The starting design was an antibody Fv modeled against human collagen alpha-1(XVI) chain (COL16A1). It sat mainly on its heavy chain, whose CDRs covered a face of target strands and the loops around them, with the light chain at the rim. All structures and binding effects described here were predicted by computation, and none was measured.

Target sequence: GFNLIHRLSLMKTSAIKKIRNPKGPLILRLGAAPVTQPTRRVFPRGLPEEFALVLTLLLKKHTHQKTWYLFQVTDANGYPQISLEVNSQERSLELRAQGQDGDFVSCIFPVPQLFDLRWHKLMLSVAGRVASVHVDCSSASSQPLGPRRPMRPVGHVFLGLDAEQGKPVSFDLQQVHIYCDP

Starting design: VH: QVQLVESGGGLVKPGGSLRLSCAASGFLFSNYWMHWIRQAPGKGLEWVSYIKQRNSYTRYADSVKGRFTISRDNAKSSLYLQMNSLRAEDTAVYYCARTFSGYWPFDYWGQGTLVTVSS VL: DIQMTQSPSSLSASVGDRVTITCQASQDISNYLNWYQQKPGKAPKLLIYAASNLHTGVPSRFSGSGSGTDFTFTISGLQPEDIATYYCQQYDRLPYTFGGGTKVEIK

Structure prediction before any mutation:
């Protein structure tokens, strides 16, 4: 798997606070600086058609009125190729990806458990024409996903981006990985 | 081809109400934020309101807050603007437009519908 | 609110001329600036986004530059079909605001 903490240079970004956690992994406090890197540095061969994104994260109270991108990959002009959007008022995640026919394909996952101000492990799996979300040890929520265009490694990867203003969003993170063999 | 078509404009007295519609085709409507922008006769452009992919998130210009309500029906690929307590300064051509997000350009616009508020 | 000051308010030029329009923001908007063309009786059409990026299908004679507060839009060889009013628009923060427009005419 790809450890995005390393590939997004989070440990080398001085504006990101690193909080020692004696009972577990280091806590990274995001929101003070943009989290972005060229896609070629993060996914040199692009993002495969089938993958899993795994995060251990804590959502904060002040984001409960926001829509924001937990994860987004763009092209060279900033046009989105794939986005995982947090819709805090509806307590859901929305996946949007460029479709084979030139517009986006999408699906929506209810995730009310993420909004209790506690740590959670979130897994998004994309396999074939199905996307699934797990929170902690719960059963997967699965949704059909239309055929997607291959992701091109020519833009930027973002973590924690406000959908209204394109600025950093505050949340705490212990883990973010991509697995290409789900 | 992306297409946006506004309707529902007309003449209305001050204090009256009017509901505008915008029919969308040629793209997956539910993937986009939708906006209303207006232009008074012979004047420049003024942003009025947006709605994100679903009805849960809306924003309004101060000049219309409390009087106008933006909404959408994704199953019908349609955007709406309910305008109440209309005033003479609301007289304008009303355009609908789309964006991917709040920091994205209005890449496609409808042809507009005229609202005239006059006694 | 961010005020967008656009200059000139109107201009006349000959076919083939280089035309320059400027736009100044009252606060730093980074590169979050778009340019639109509006022909008489028609809706605005996106030409340039993020200060300098040409929208799909827009002729290469149109260009934009700038960042921060000062922005420039250029038509490198004016054509008869370019008769229109041109607007800048910031999208860094709400409310989104437009410049006052520049009416471009042919001599």

Binder residues carry H: or L: for the heavy or light chain and are numbered sequentially along each, while target residues have no prefix. CDR-H1 lay along D103, F104 and S106, and CDR-H2 faced T67 and the acidic E85, E90 and E94. CDR-H3 set aromatic rings against Y69, Y79 and P80, and both chains met E164. Each mutant was compared with the parent sequence, meaning the best design at that point.

In the H:N31E and L:R93L mutant, the predicted interaction with the target was greatly weakened. H:N31 had rested against R96 and hydrogen-bonded to S106 and the F104 backbone, whereas L:R93 had only grazed Q165. The mutant could not be placed reliably. Glutamate is longer than asparagine and lacks its amide donor, which may have spoiled the fit, although the replacements were not separated.

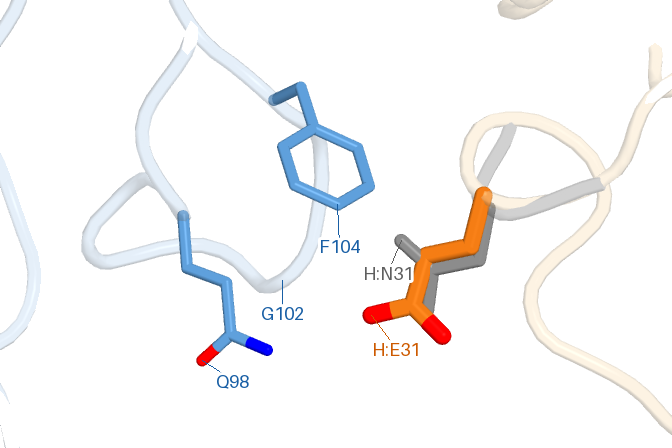
H:N31E is shown near target Q98, G102 and F104, with the old binder overlaid on the new pose, the old side chain gray, the new one orange and target residues blue. In every panel, a dashed line is a polar contact in that particular model; the text goes by what most predictions agree on, which may be fewer bonds.

Given H:N31I and H:W33N, the mutant was expected to fall far short of the parent sequence in binding. No dependable pose emerged. Isoleucine could not supply the side-chain hydrogen bonds of H:N31, and asparagine offered much less surface than the tryptophan that had covered A163 and E164. Either loss could have been responsible.

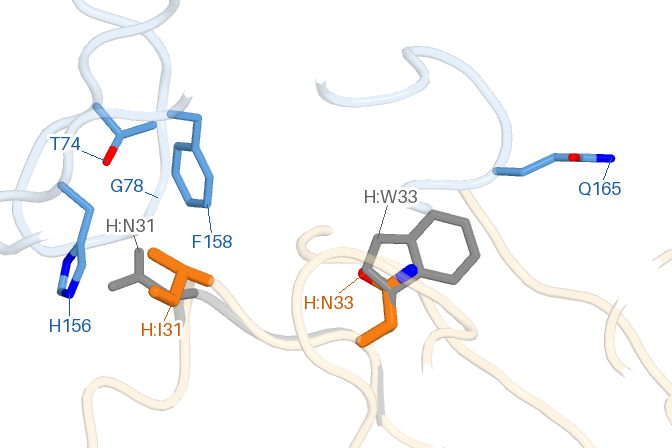
H:N31I and H:W33N are shown with target T74, G78, H156, F158 and Q165, the old binder overlaid on the new pose.

When L:N53Q and L:R93I were modeled, the stability of the complex was essentially unaffected. Before and after, these positions only brushed N77 and Q165, respectively, which probably explained their tolerance. The parent sequence was retained.

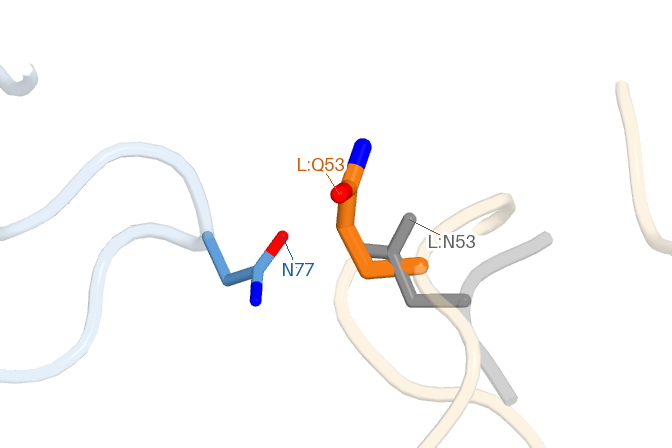
L:N53Q is shown beside target N77.

For H:F100Y with L:R93D, predicted binding improved over the parent sequence. H:Y100 kept the ring's packing against Y69, P80, R96 and F104 and added a hydrogen bond to S83, as its hydroxyl allowed. L:D93 hydrogen-bonded to Q165, which arginine had scarcely reached. Either new bond could have contributed, and both replacements were carried forward.

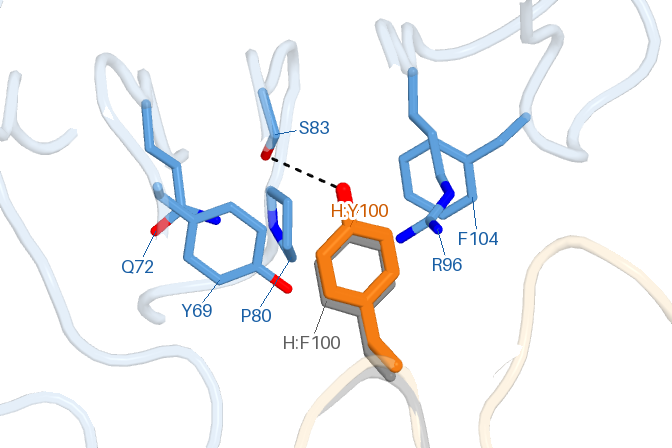
H:F100Y is shown among target Y69, Q72, P80, S83, R96 and F104.

Relative to the new parent sequence, H:Y32H with H:Y100F made the computed interaction much weaker. H:Y32 had hydrogen-bonded to D103 and lain against D103 and F104, and the mutant's placement was uncertain. Phenylalanine lacked the hydroxyl for S83, but the starting design had docked with it, suggesting that the shorter reach of H:H32 also mattered.

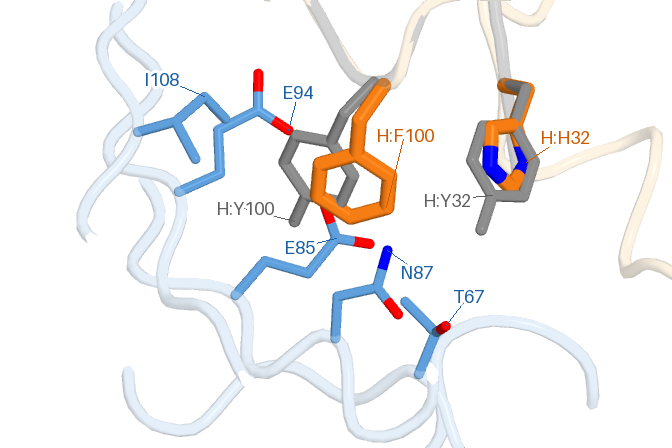
H:Y32H and H:Y100F are shown with target T67, E85, N87, E94 and I108, the old binder overlaid on the new pose.

In the H:Q53A and H:Y100F mutant, the modeled interaction was severely weakened. The replacements removed the groups that had hydrogen-bonded to E85 and S83, and no trustworthy binding geometry remained. Polar contacts to this target strand therefore appeared valuable, though their separate shares were unknown.

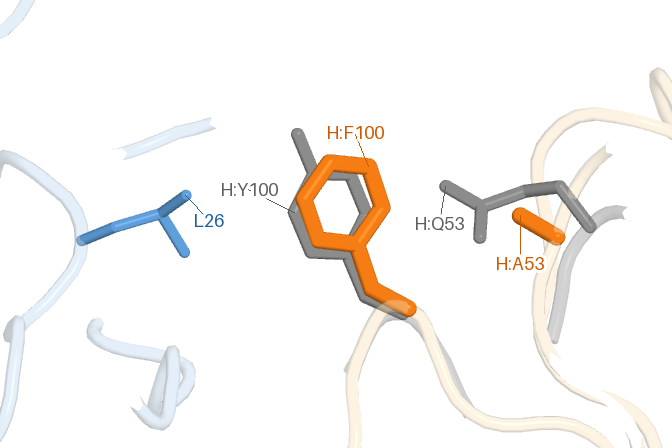
H:Q53A and H:Y100F are shown with target L26, the old binder overlaid on the new pose.

Given H:N31M and H:Y100N, the mutant was expected to bind far less well than the parent sequence. Its new contacts could not be established. Methionine lacked the amide that had bonded to F104 and S106, while asparagine could hardly fill the space of the H:Y100 ring. Both original residues had leaned on R96, so the pair plausibly undermined the same patch.

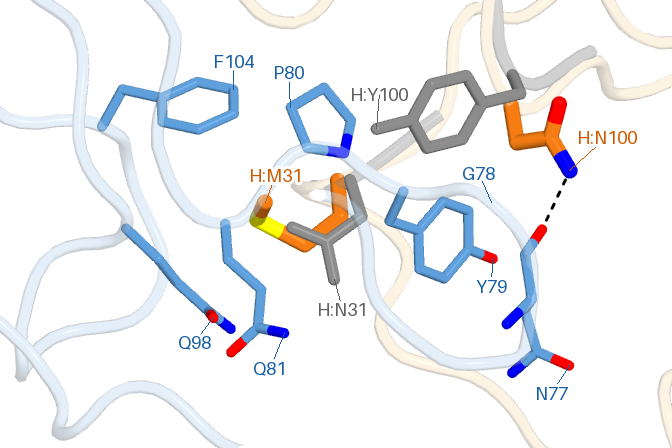
H:N31M and H:Y100N are shown with target N77, G78, Y79, P80, Q81, Q98 and F104, the old binder overlaid on the new pose.

When H:L28T and H:W104Y were modeled, the complex was stabilized. H:T28 kept leucine's backbone hydrogen bond to D103. H:Y104 still lay against Y79 and P80, but hydrogen-bonded to the backbone of G78, where tryptophan had only packed. Nearby, H:S101 gained hydrogen bonds to Y69 and the A163 backbone. A smaller ring with a polar tip may have seated CDR-H3 better, although a contribution from threonine could not be excluded. Both replacements entered the parent sequence.

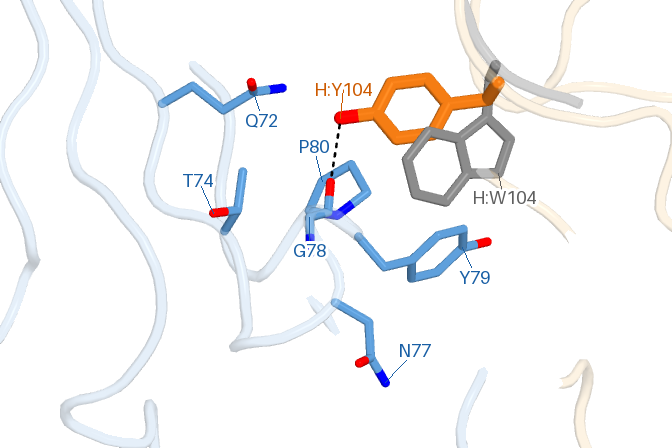
H:W104Y is shown with target Q72, T74, N77, G78, Y79 and P80.

With L:L94I, predicted binding was about unchanged. Leucine had packed against E164, while isoleucine, branched closer to the backbone, made only glancing contact. That packing seemed to matter little, or was offset by small gains elsewhere, and leucine stayed.

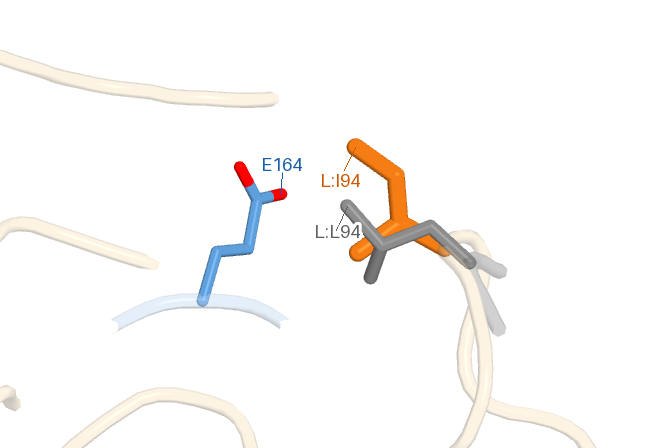
L:L94I is shown beside target E164.

Relative to the parent sequence, H:Y104V made the predicted interaction far weaker. Tyrosine had spanned Y79 and P80 and bonded to the G78 backbone, whereas the valine mutant found no convincing pose. Since tryptophan had also supported a defined complex, this single replacement suggested a need for the reach and flat surface of an aromatic ring.

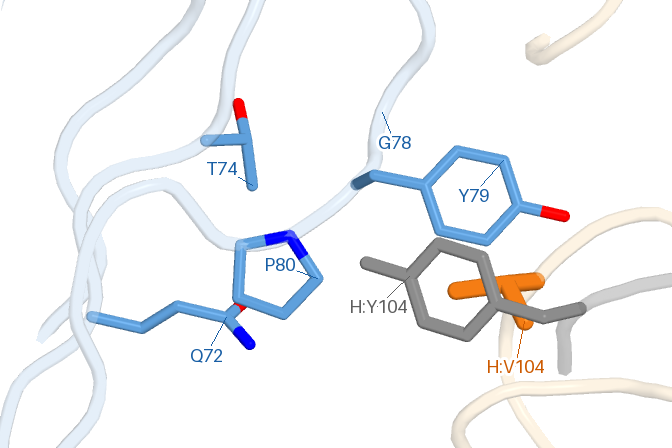
H:Y104V is shown with target Q72, T74, G78, Y79 and P80.

In the H:K52H mutant, the computed interaction was greatly strengthened. Histidine preserved lysine's packing and hydrogen bond at T67 and added a hydrogen bond to E85. Its rigid ring, with two nitrogens, probably bridged these neighboring strands better than a flexible amine could. The surrounding contacts also shifted: H:Q53 and H:R54 gained packing against E94, while E90 lost its salt bridge to H:R54 and its hydrogen bond to H:S56. The replacement was carried forward.

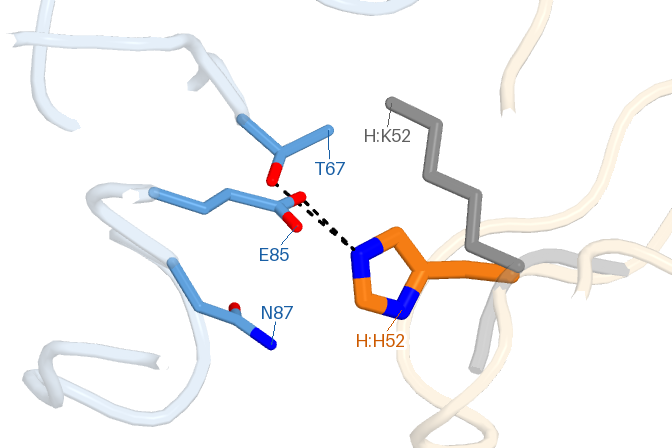
H:K52H is shown with target T67, E85 and N87.

Given H:D107A and L:Y32T, the mutant was expected to roughly equal the parent sequence in binding. H:D107 had skimmed Y79, and L:Y32 had hydrogen-bonded to the G166 backbone. Neither smaller residue kept a consistent contact, so these rim interactions looked dispensable. The pair was not adopted.

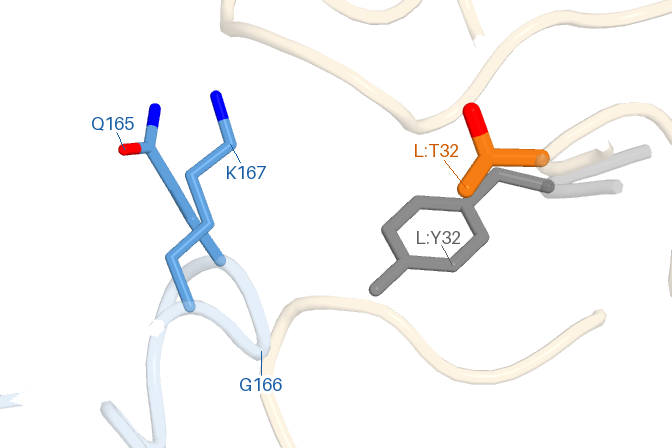
L:Y32T is shown with target Q165, G166 and K167.

When H:Y32R and H:P105I were modeled, the complex was destabilized. Arginine stayed against F104 and hydrogen-bonded to Y79, but lost tyrosine's contacts with D103 despite its complementary charge. H:H52 also lost its hold on T67. Neither H:P105 nor H:I105 touched the target consistently, though removing proline might have altered the shape of CDR-H3, so the cause remained unresolved.

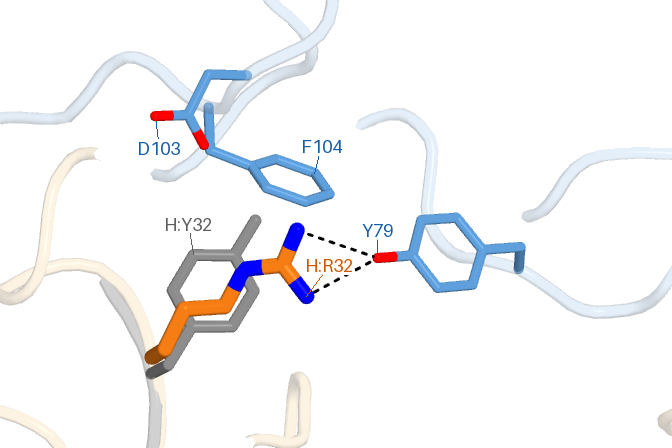
H:Y32R is shown with target Y79, D103 and F104.

For H:W33F, predicted binding stayed level with the parent sequence. Phenylalanine kept the packing against E164 and gave up that against A163. A smaller aromatic ring thus appeared sufficient, but it brought no clear advantage and tryptophan was kept.

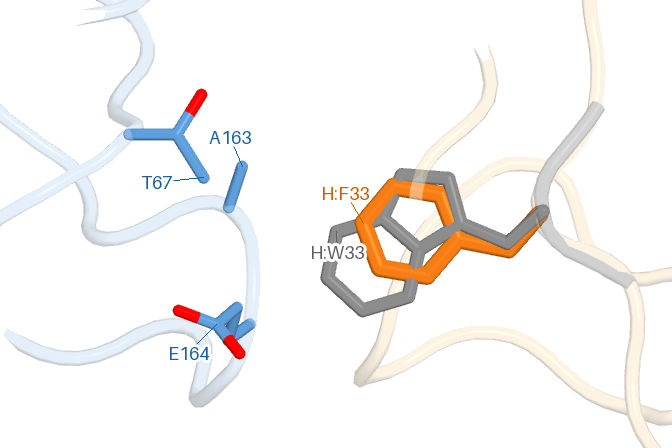
H:W33F is shown with target T67, A163 and E164.

The best design overall combined H:L28T, H:K52H, H:F100Y, H:W104Y and L:R93D. It was predicted to bind far better than the starting design, with a confidently modeled interface.

Final design: VH: QVQLVESGGGLVKPGGSLRLSCAASGFTFSNYWMHWIRQAPGKGLEWVSYIHQRNSYTRYADSVKGRFTISRDNAKSSLYLQMNSLRAEDTAVYYCARTYSGYYPFDYWGQGTLVTVSS VL: DIQMTQSPSSLSASVGDRVTITCQASQDISNYLNWYQQKPGKAPKLLIYAASNLHTGVPSRFSGSGSGTDFTFTISGLQPEDIATYYCQQYDDLPYTFGGGTKVEIK

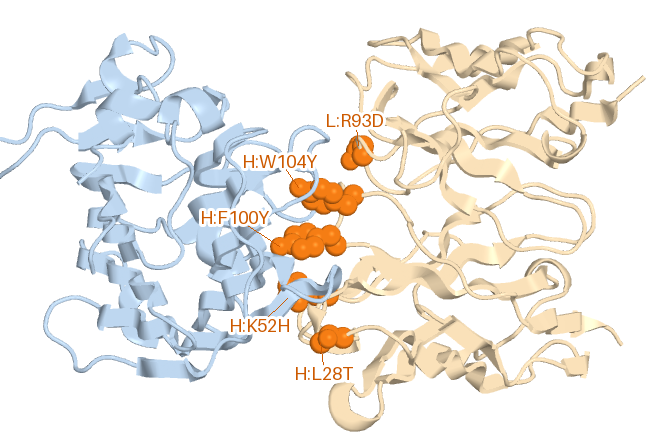
The whole final complex is shown with the target pale blue, the binder pale orange and the side chains that differ from the start as orange spheres.

The predictions favored a heavy-chain interface built from side chains that both packed and hydrogen-bonded. The clearest single gain was histidine at H:52, linking T67 and E85. Tyrosine was favored at H:100, reaching S83 from among Y69, P80, R96 and F104, and at H:104, against G78 to P80, although each arrived with a second replacement. Paired replacements also pointed to keeping a small amide at H:31 for F104 and S106, tyrosine at H:32 for D103, and glutamine at H:53 for E85. Either tryptophan or phenylalanine served at H:33 against E164.

The light-chain rim was more permissive, with aspartate at L:93 offering a bond to Q165 and the tested changes at L:32, L:53 and L:94 making little difference. The predictions argued against trading the rings at H:100 and H:104 for small side chains, placing hydrophobic or acidic residues at H:31, or stripping the polar groups that met S83, E85 and D103.